# Side-chain changes in a minibinder against a NUDIX domain-containing protein

The target was a NUDIX domain-containing protein from Dermacoccaceae.

Target sequence: MTFADLQRDAHRVLSDWQAPDAAQEAVRREYLDHLSAHADAVSRDGVPHHLTSGGFVFDPTLEQVALVLHTKAQLWLQPGGHFEQTDATVVDAALREIREETGLPVRAEQAVVVDLHHHDLSAAFGRCRSHRDIRVAVVLDEPAEVVCSQESDRAAWWPVDALPSPTDPDLPATVSRVRDQLRAASPRRAGRPTESAAAPNRS

Starting binder: SDLDDLSEEELEEFRRMLRMVRDLEDDGEYDIFADFVREKLGDDVDVDNEDGLEDQMYENPKEFLEVFREFLFDYVYYLLHR

A model of the two together, with the target as the first chain:
Amino acid sequence: MTFADLQRDAHRVLSDWQAPDAAQEAVRREYLDHLSAHADAVSRDGVPHHLTSGGFVFDPTLEQVALVLHTKAQLWLQPGGHFEQTDATVVDAALREIREETGLPVRAEQAVVVDLHHHDLSAAFGRCRSHRDIRVAVVLDEPAEVVCSQESDRAAWWPVDALPSPTDPDLPATVSRVRDQLRAASPRRAGRPTESAAAPNRS
Amino acid sequence: SDLDDLSEEELEEFRRMLRMVRDLEDDGEYDIFADFVREKLGDDVDVDNEDGLEDQMYENPKEFLEVFREFLFDYVYYLLHR
């Protein structure tokens, strides 16, 4: 596989994707424009504003999500990183990063694209001034343990409604929205909310 | 100094900020943080060296904590992309 093949897959994925709202649709259009403007948009050695991939792994009940602690920044984030020439598809790249960082047994047939994240960095960071991420979600069929990688201090399961601190400020809202989208798409997979689950006793 | 106004959580965050600034200097990345601080707080902030900056952090801890949180958000993505 080549970065040119991967660029075509990114274009196909974004073209076929139905954004869940207007904000995400605007990001989708911006990414398509970026891919059209830069033939090397998925290459780490190409344009400074290249795309990345990663994602959210949920346990079978959609109550927990796997996150990784990044050592230097000391922030919890979803697994993710650069595309590699050996990645066959955008989804394959996201799954490779998830496996490397969490050890979780994710498969391509479980994965759906759920979120696009665009963040412009301060000029203080020079050439690396933009983050453009394509994010998948995977819901595991069976509970699984996370395994810490050599490249992160920790990987762990966290309740969707009680993410660790510190995180990306946008992450709690994004994870919650993605969990709700997955529930709506597959009610049988999601645990049914019970009438008693609304507000636990806090005394 | 206004450290007495910080919560326990803010005090731990402040200690983390101090450690990270020293780590950035050791790694040769202090200039990135200095430029970021100047962008956020203006040219009258003394960022010429770590010691001058630390003095200002002790004088204005909440202001620098806000800058530090914004810095970390960009810095993690910088680390992912470099």

All structures and effects on binding were computed predictions, not measurements.

## Round 1: F36L and L72F

The F36L/L72F variant was predicted to be far less able to bind the target than the starting design, which remained the baseline. Leu36 kept phenylalanine's packing against target Ala124 and Phe125 but lost Ser122, while Phe72, like leucine, only grazed target Ala73 and Leu75. Binder Glu29 also lost its salt bridge to target Lys72, suggesting a wider disturbance of the second helix.

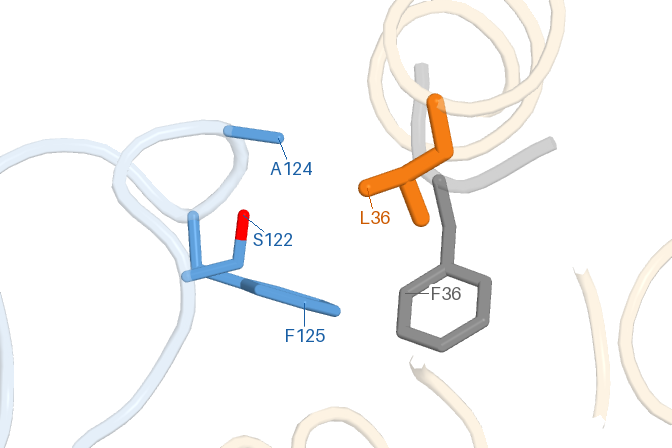
F36L beside target Ser122, Ala124 and Phe125, with the old side chain gray, the new orange and target residues blue. Throughout, dashed lines are the polar contacts of just the one model drawn; the text goes by what most predictions agree on, which may be fewer bonds.

## Round 2: E54I, Y78W and H81N

E54I, Y78W and H81N likely made a tighter binder, and became part of the baseline. In the fourth helix, the broader ring of Trp78 reached target Leu121 as well as Phe125. Asn81 gave up histidine's packing but still hydrogen-bonded to target His131 and, through its backbone, to His50 and His82. Position 54 made no lasting contact either way. No single change could be credited.

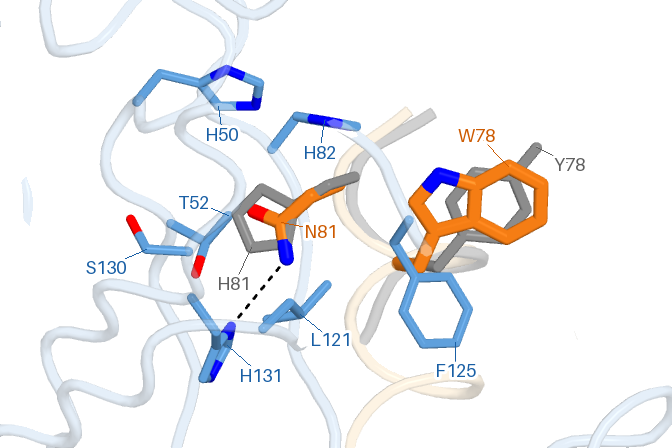
H81N and Y78W with target His50, His82, Leu121, Phe125 and His131.

## Round 3: F73T and L79Q

In mutant F73T/L79Q, predicted binding was greatly diminished, and the baseline stood. Phe73 had lain against target His117, His119, Asp168 and Pro169, whereas threonine reached only His119. Gln79 lost leucine's packing against target His70 and Lys72. Introducing both polar side chains may have unsettled the fourth helix.

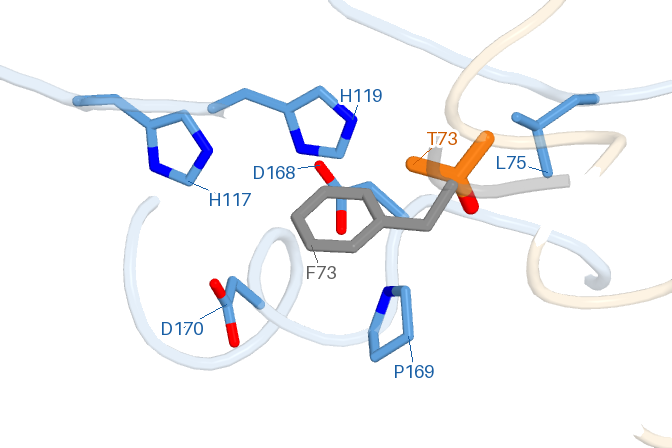
F73T with target His117, His119, Asp168 and Pro169.

## Round 4: F71M and W78V

With F71M and W78V in place, the binder was predicted to underperform the baseline badly, and neither was kept. Both aromatic rings had rested on target Phe125, and Trp78 also on Leu121. The variant could not be placed reliably, so the loss of an aromatic cluster was only a plausible explanation.

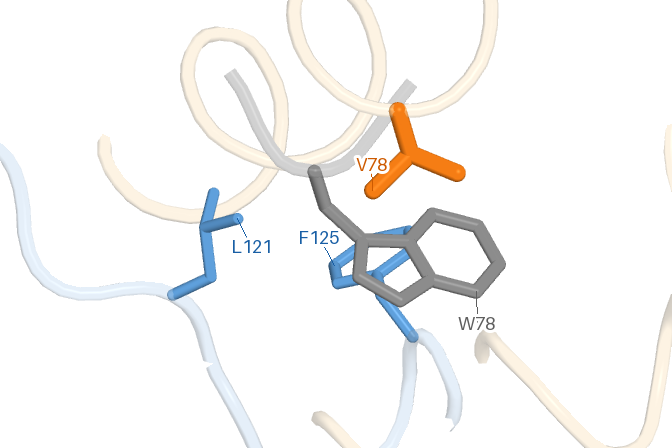
W78V with target Leu121 and Phe125.

## Round 5: F36Y and N81D

The F36Y/N81D variant was expected to be less able to bind, and was set aside. Tyr36 retained the packing against target Ser122, Ala124 and Phe125. Asp81 kept hydrogen bonds to target His82 and His131 but lost the one to His50. That loss, or the cost of shielding a new charge or hydroxyl from water, may have contributed.

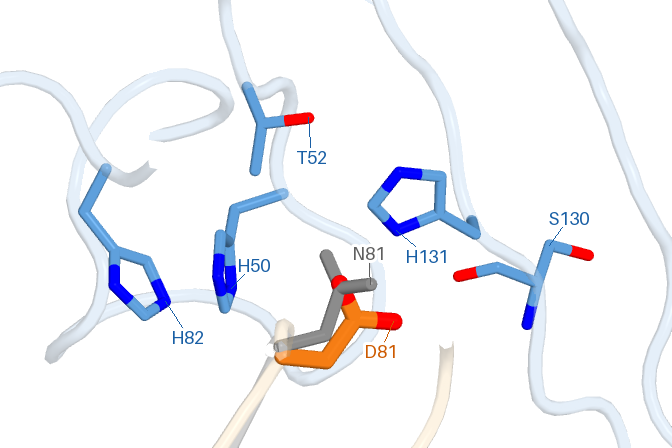
N81D with target His50, His82 and His131.

## Round 6: D35A and L72T

D35A and L72T left modelled binding neither tighter nor looser, and the baseline stayed. Ala35 met target Ala124 as aspartate had, suggesting that this contact needed no charge. Leu72 had rested against target Leu75, whereas threonine only brushed it and Ala73.

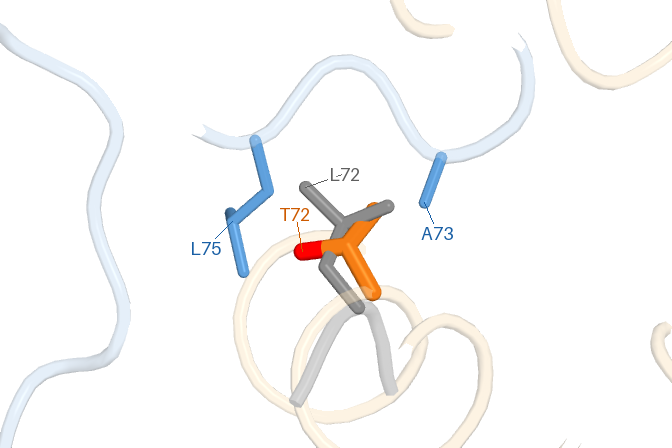
L72T with target Ala73 and Leu75.

## Round 7: F73V and L79E

In mutant F73V/L79E, computed binding was roughly preserved, and the baseline was retained. Of phenylalanine's target partners, Val73 kept only Asp168. Glu79 merely skimmed target His70, where leucine had packed against His70 and Lys72. A new hydrogen bond from binder Tyr75 to target Lys72 may have offset these losses.

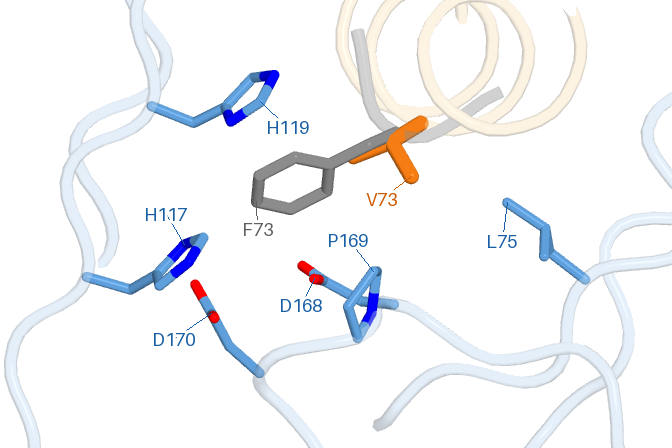
F73V with target His117, His119, Asp168 and Pro169.

## Round 8: F36L, D74T and W78R

With F36L, D74T and W78R in place, the binder fell far below the baseline in the predictions and was discarded. Phe36, Asp74 and Trp78 had all touched target Phe125, and Asp74 had hydrogen-bonded to target His119 and the Ser122 backbone. No dependable arrangement emerged for the variant, possibly because so much around that target ring changed at once.

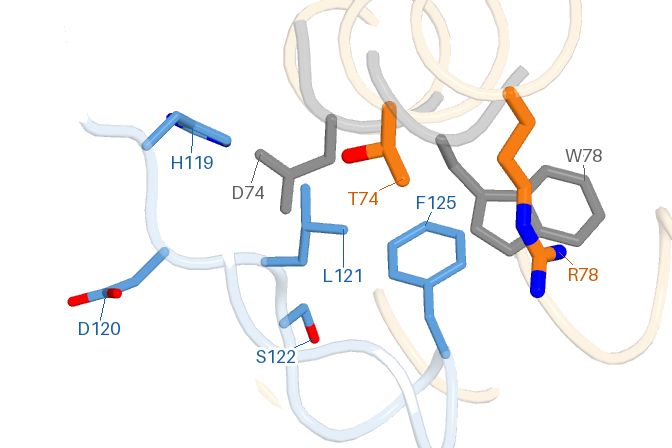
D74T and W78R with target His119, Leu121, Ser122 and Phe125.

## Round 9: F68Y and D74Q

The F68Y/D74Q variant was predicted to be less able to bind, and was dropped. Neither residue at position 68 steadily touched the target. Gln74 kept contact with target Leu121, Phe125 and the Ser122 backbone but lost aspartate's hydrogen bond to His119. A short carboxylate probably suited that histidine better than a longer, neutral amide.

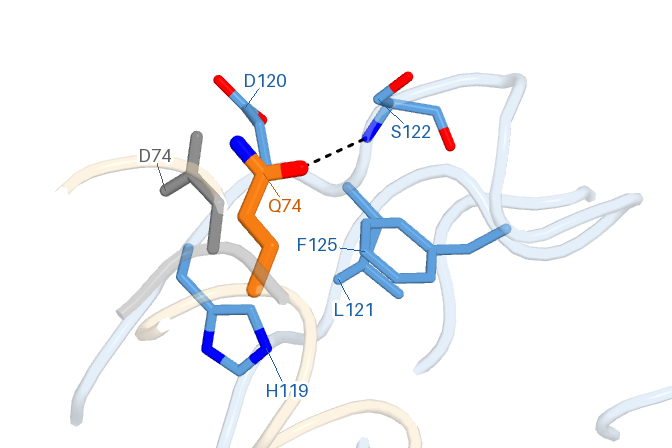
D74Q with target His119, Leu121, Ser122 and Phe125.

## Round 10: D27F, E39Y and F73A

D27F, E39Y and F73A gave a much looser binder in the predictions, leaving the baseline unchanged. Phe27 replaced a salt bridge to target Lys72 with simple packing, and Tyr39 lost glutamate's hydrogen bond to target Ser122. Ala73 surrendered phenylalanine's broad contact and scarcely reached target His119. The polar and nonpolar losses could not be weighed separately.

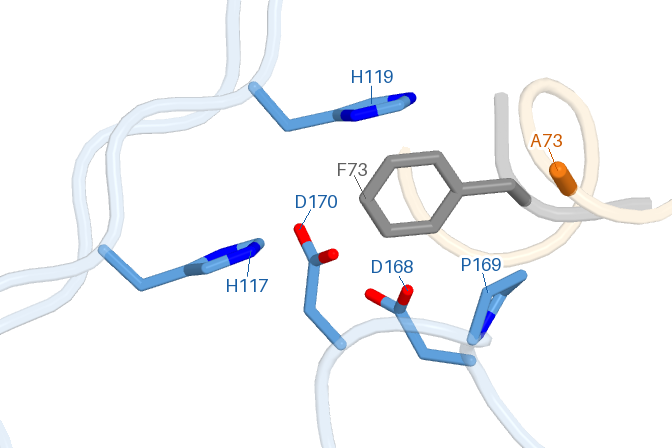
F73A with target His117, His119, Asp168 and Pro169.

## Round 11: V76Q and Y77T

In mutant V76Q/Y77T, predicted binding was diminished, and neither change was kept. Gln76 gained a hydrogen bond to target His70 but lost valine's contact with target Leu77. Binder Tyr77 had packed against target His117 and His131 and hydrogen-bonded to Arg135 and Asp168. Threonine touched target Leu121 and His131 but was presumably too short to make those bonds.

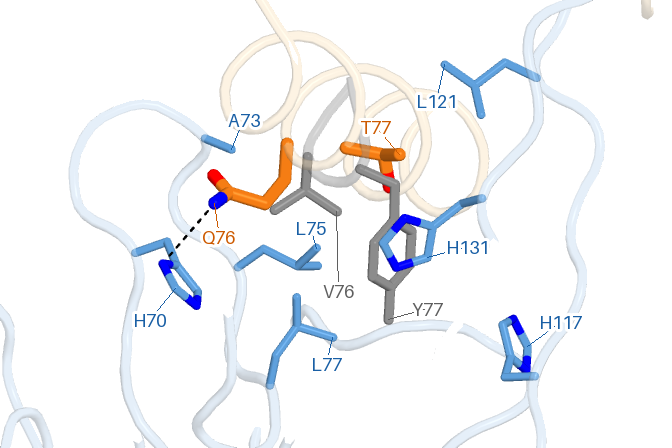
Y77T and V76Q with target His70, Leu77, His117, Leu121 and His131.

## Round 12: E39N, F71A and N81S

With E39N, F71A and N81S in place, the binder was expected to trail the baseline by far, and was rejected. Each change shortened an interface side chain: Glu39 had bonded to target Ser122, Phe71 had rested on target Phe125, and Asn81 had bonded to target His131. The modelled complex was too uncertain to show what replaced these contacts.

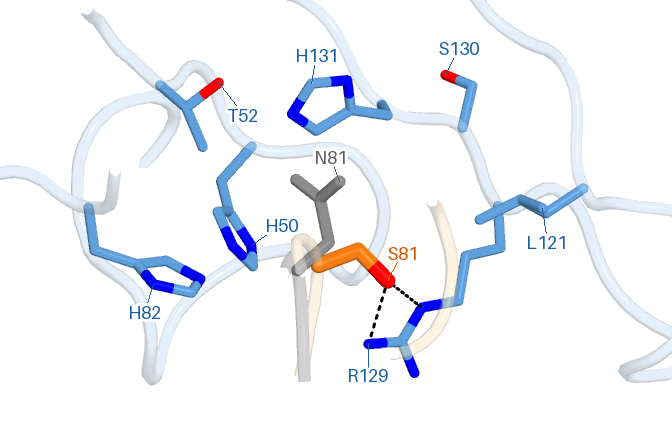
N81S with target His50, His82 and His131.

## Round 13: D35A and F73V

The D35A/F73V variant was predicted to be better able to bind, and became the baseline. Ala35 still touched target Ala124, and Val73 again kept only target Asp168. Binder Tyr77 gained packing against target His119 but lost its bond to Arg135. These contacts did not clearly explain the gain. Each change had earlier appeared in a neutral pair, where L72T or L79E may have masked a benefit.

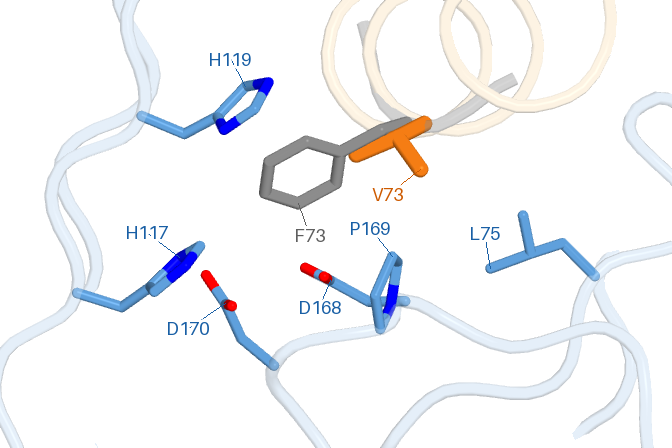
F73V with target His117, His119, Asp168 and Pro169.

## Round 14: L53V, D74Q and L80R

L53V, D74Q and L80R made computed binding neither tighter nor looser, and were not adopted. Position 53 had no stable contact, and Gln74 again lost the bond to target His119. Whereas Leu80 had touched target His70, Arg80 reached target Leu77 and Gly80, hydrogen-bonded to the Gln78 backbone and formed a salt bridge with Asp133, perhaps compensating.

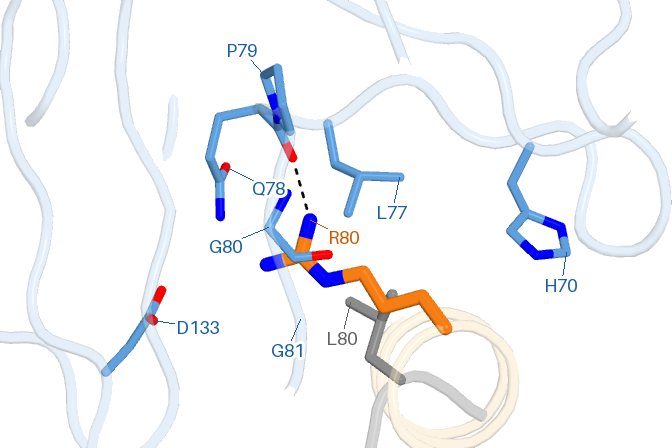
L80R with target His70, Leu77, Gln78, Gly80 and Asp133.

## Round 15: E8P, L79D and L80R

In mutant E8P/L79D/L80R, predicted binding was largely preserved, and the baseline held. Position 8 made no persistent contact. Asp79 gained a hydrogen bond to target His70 but lost leucine's packing against Lys72. Arg80 left target His70 to bond with the Gln78 and Gly80 backbones, this time without the salt bridge. Gains and losses apparently balanced.

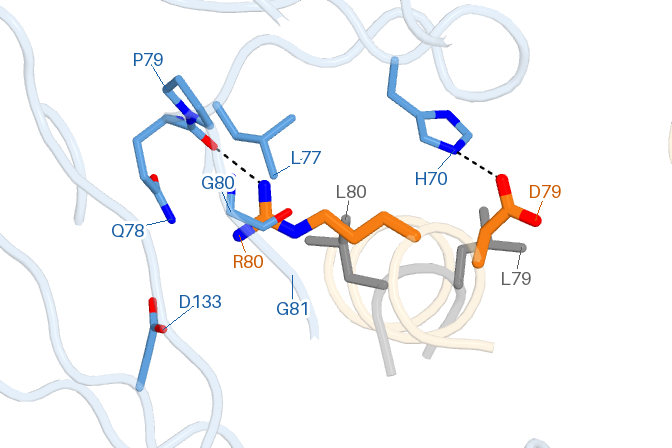
L80R and L79D with target His70, Leu77, Gln78 and Gly80.

## Round 16: D44G and D74Q

With D44G and D74Q in place, the binder was predicted to underperform the baseline, which was kept. Loop position 44 had no consistent contact before or after. Gln74 once more lacked the bond to target His119. That recurring loss was a likely cause, although glycine could also have loosened the loop.

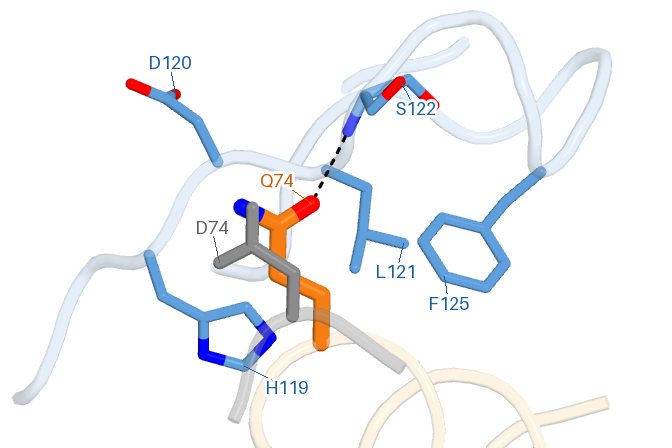
D74Q with target His119, Leu121, Ser122 and Phe125.

## The resulting design and the target's preferences

The best design carried D35A, E54I, F73V, Y78W and H81N. It was predicted to bind better than the start, with a confidently modelled interface.

Final sequence: SDLDDLSEEELEEFRRMLRMVRDLEDDGEYDIFAAFVREKLGDDVDVDNEDGLIDQMYENPKEFLEVFREFLVDYVYWLLNR

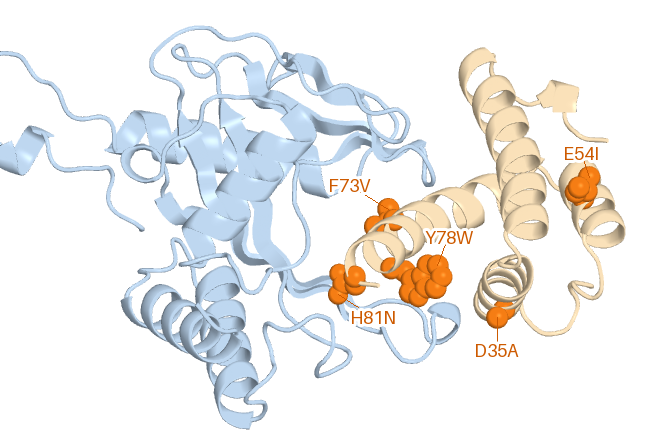
The final complex, with the target pale blue, the binder pale orange and changed side chains as orange spheres.

The predictions favored an interface carried by the binder's fourth helix, with aromatic Phe71, Tyr75 and Trp78 gathered around target Phe125 and supported by Phe36 from the second helix. They favored aspartate at binder position 74 for target His119, a far-reaching tyrosine at 77 for target Asp168, and neutral asparagine at 81 among the target histidines. Binder Asp27 and Glu29 supplied negative charge for target Lys72, and binder Glu39 a hydrogen bond to target Ser122.

Compact nonpolar side chains sufficed elsewhere in the binder, with alanine at 35 and valine at 73 and 76. Acids at 79 and arginine at 80 were tolerated without net gain. The predictions argued against removing the rings at 36, 71, 77 or 78, replacing Asp74, or placing alanine or threonine at 73. Because every change was tested alongside others, these preferences remained inferences.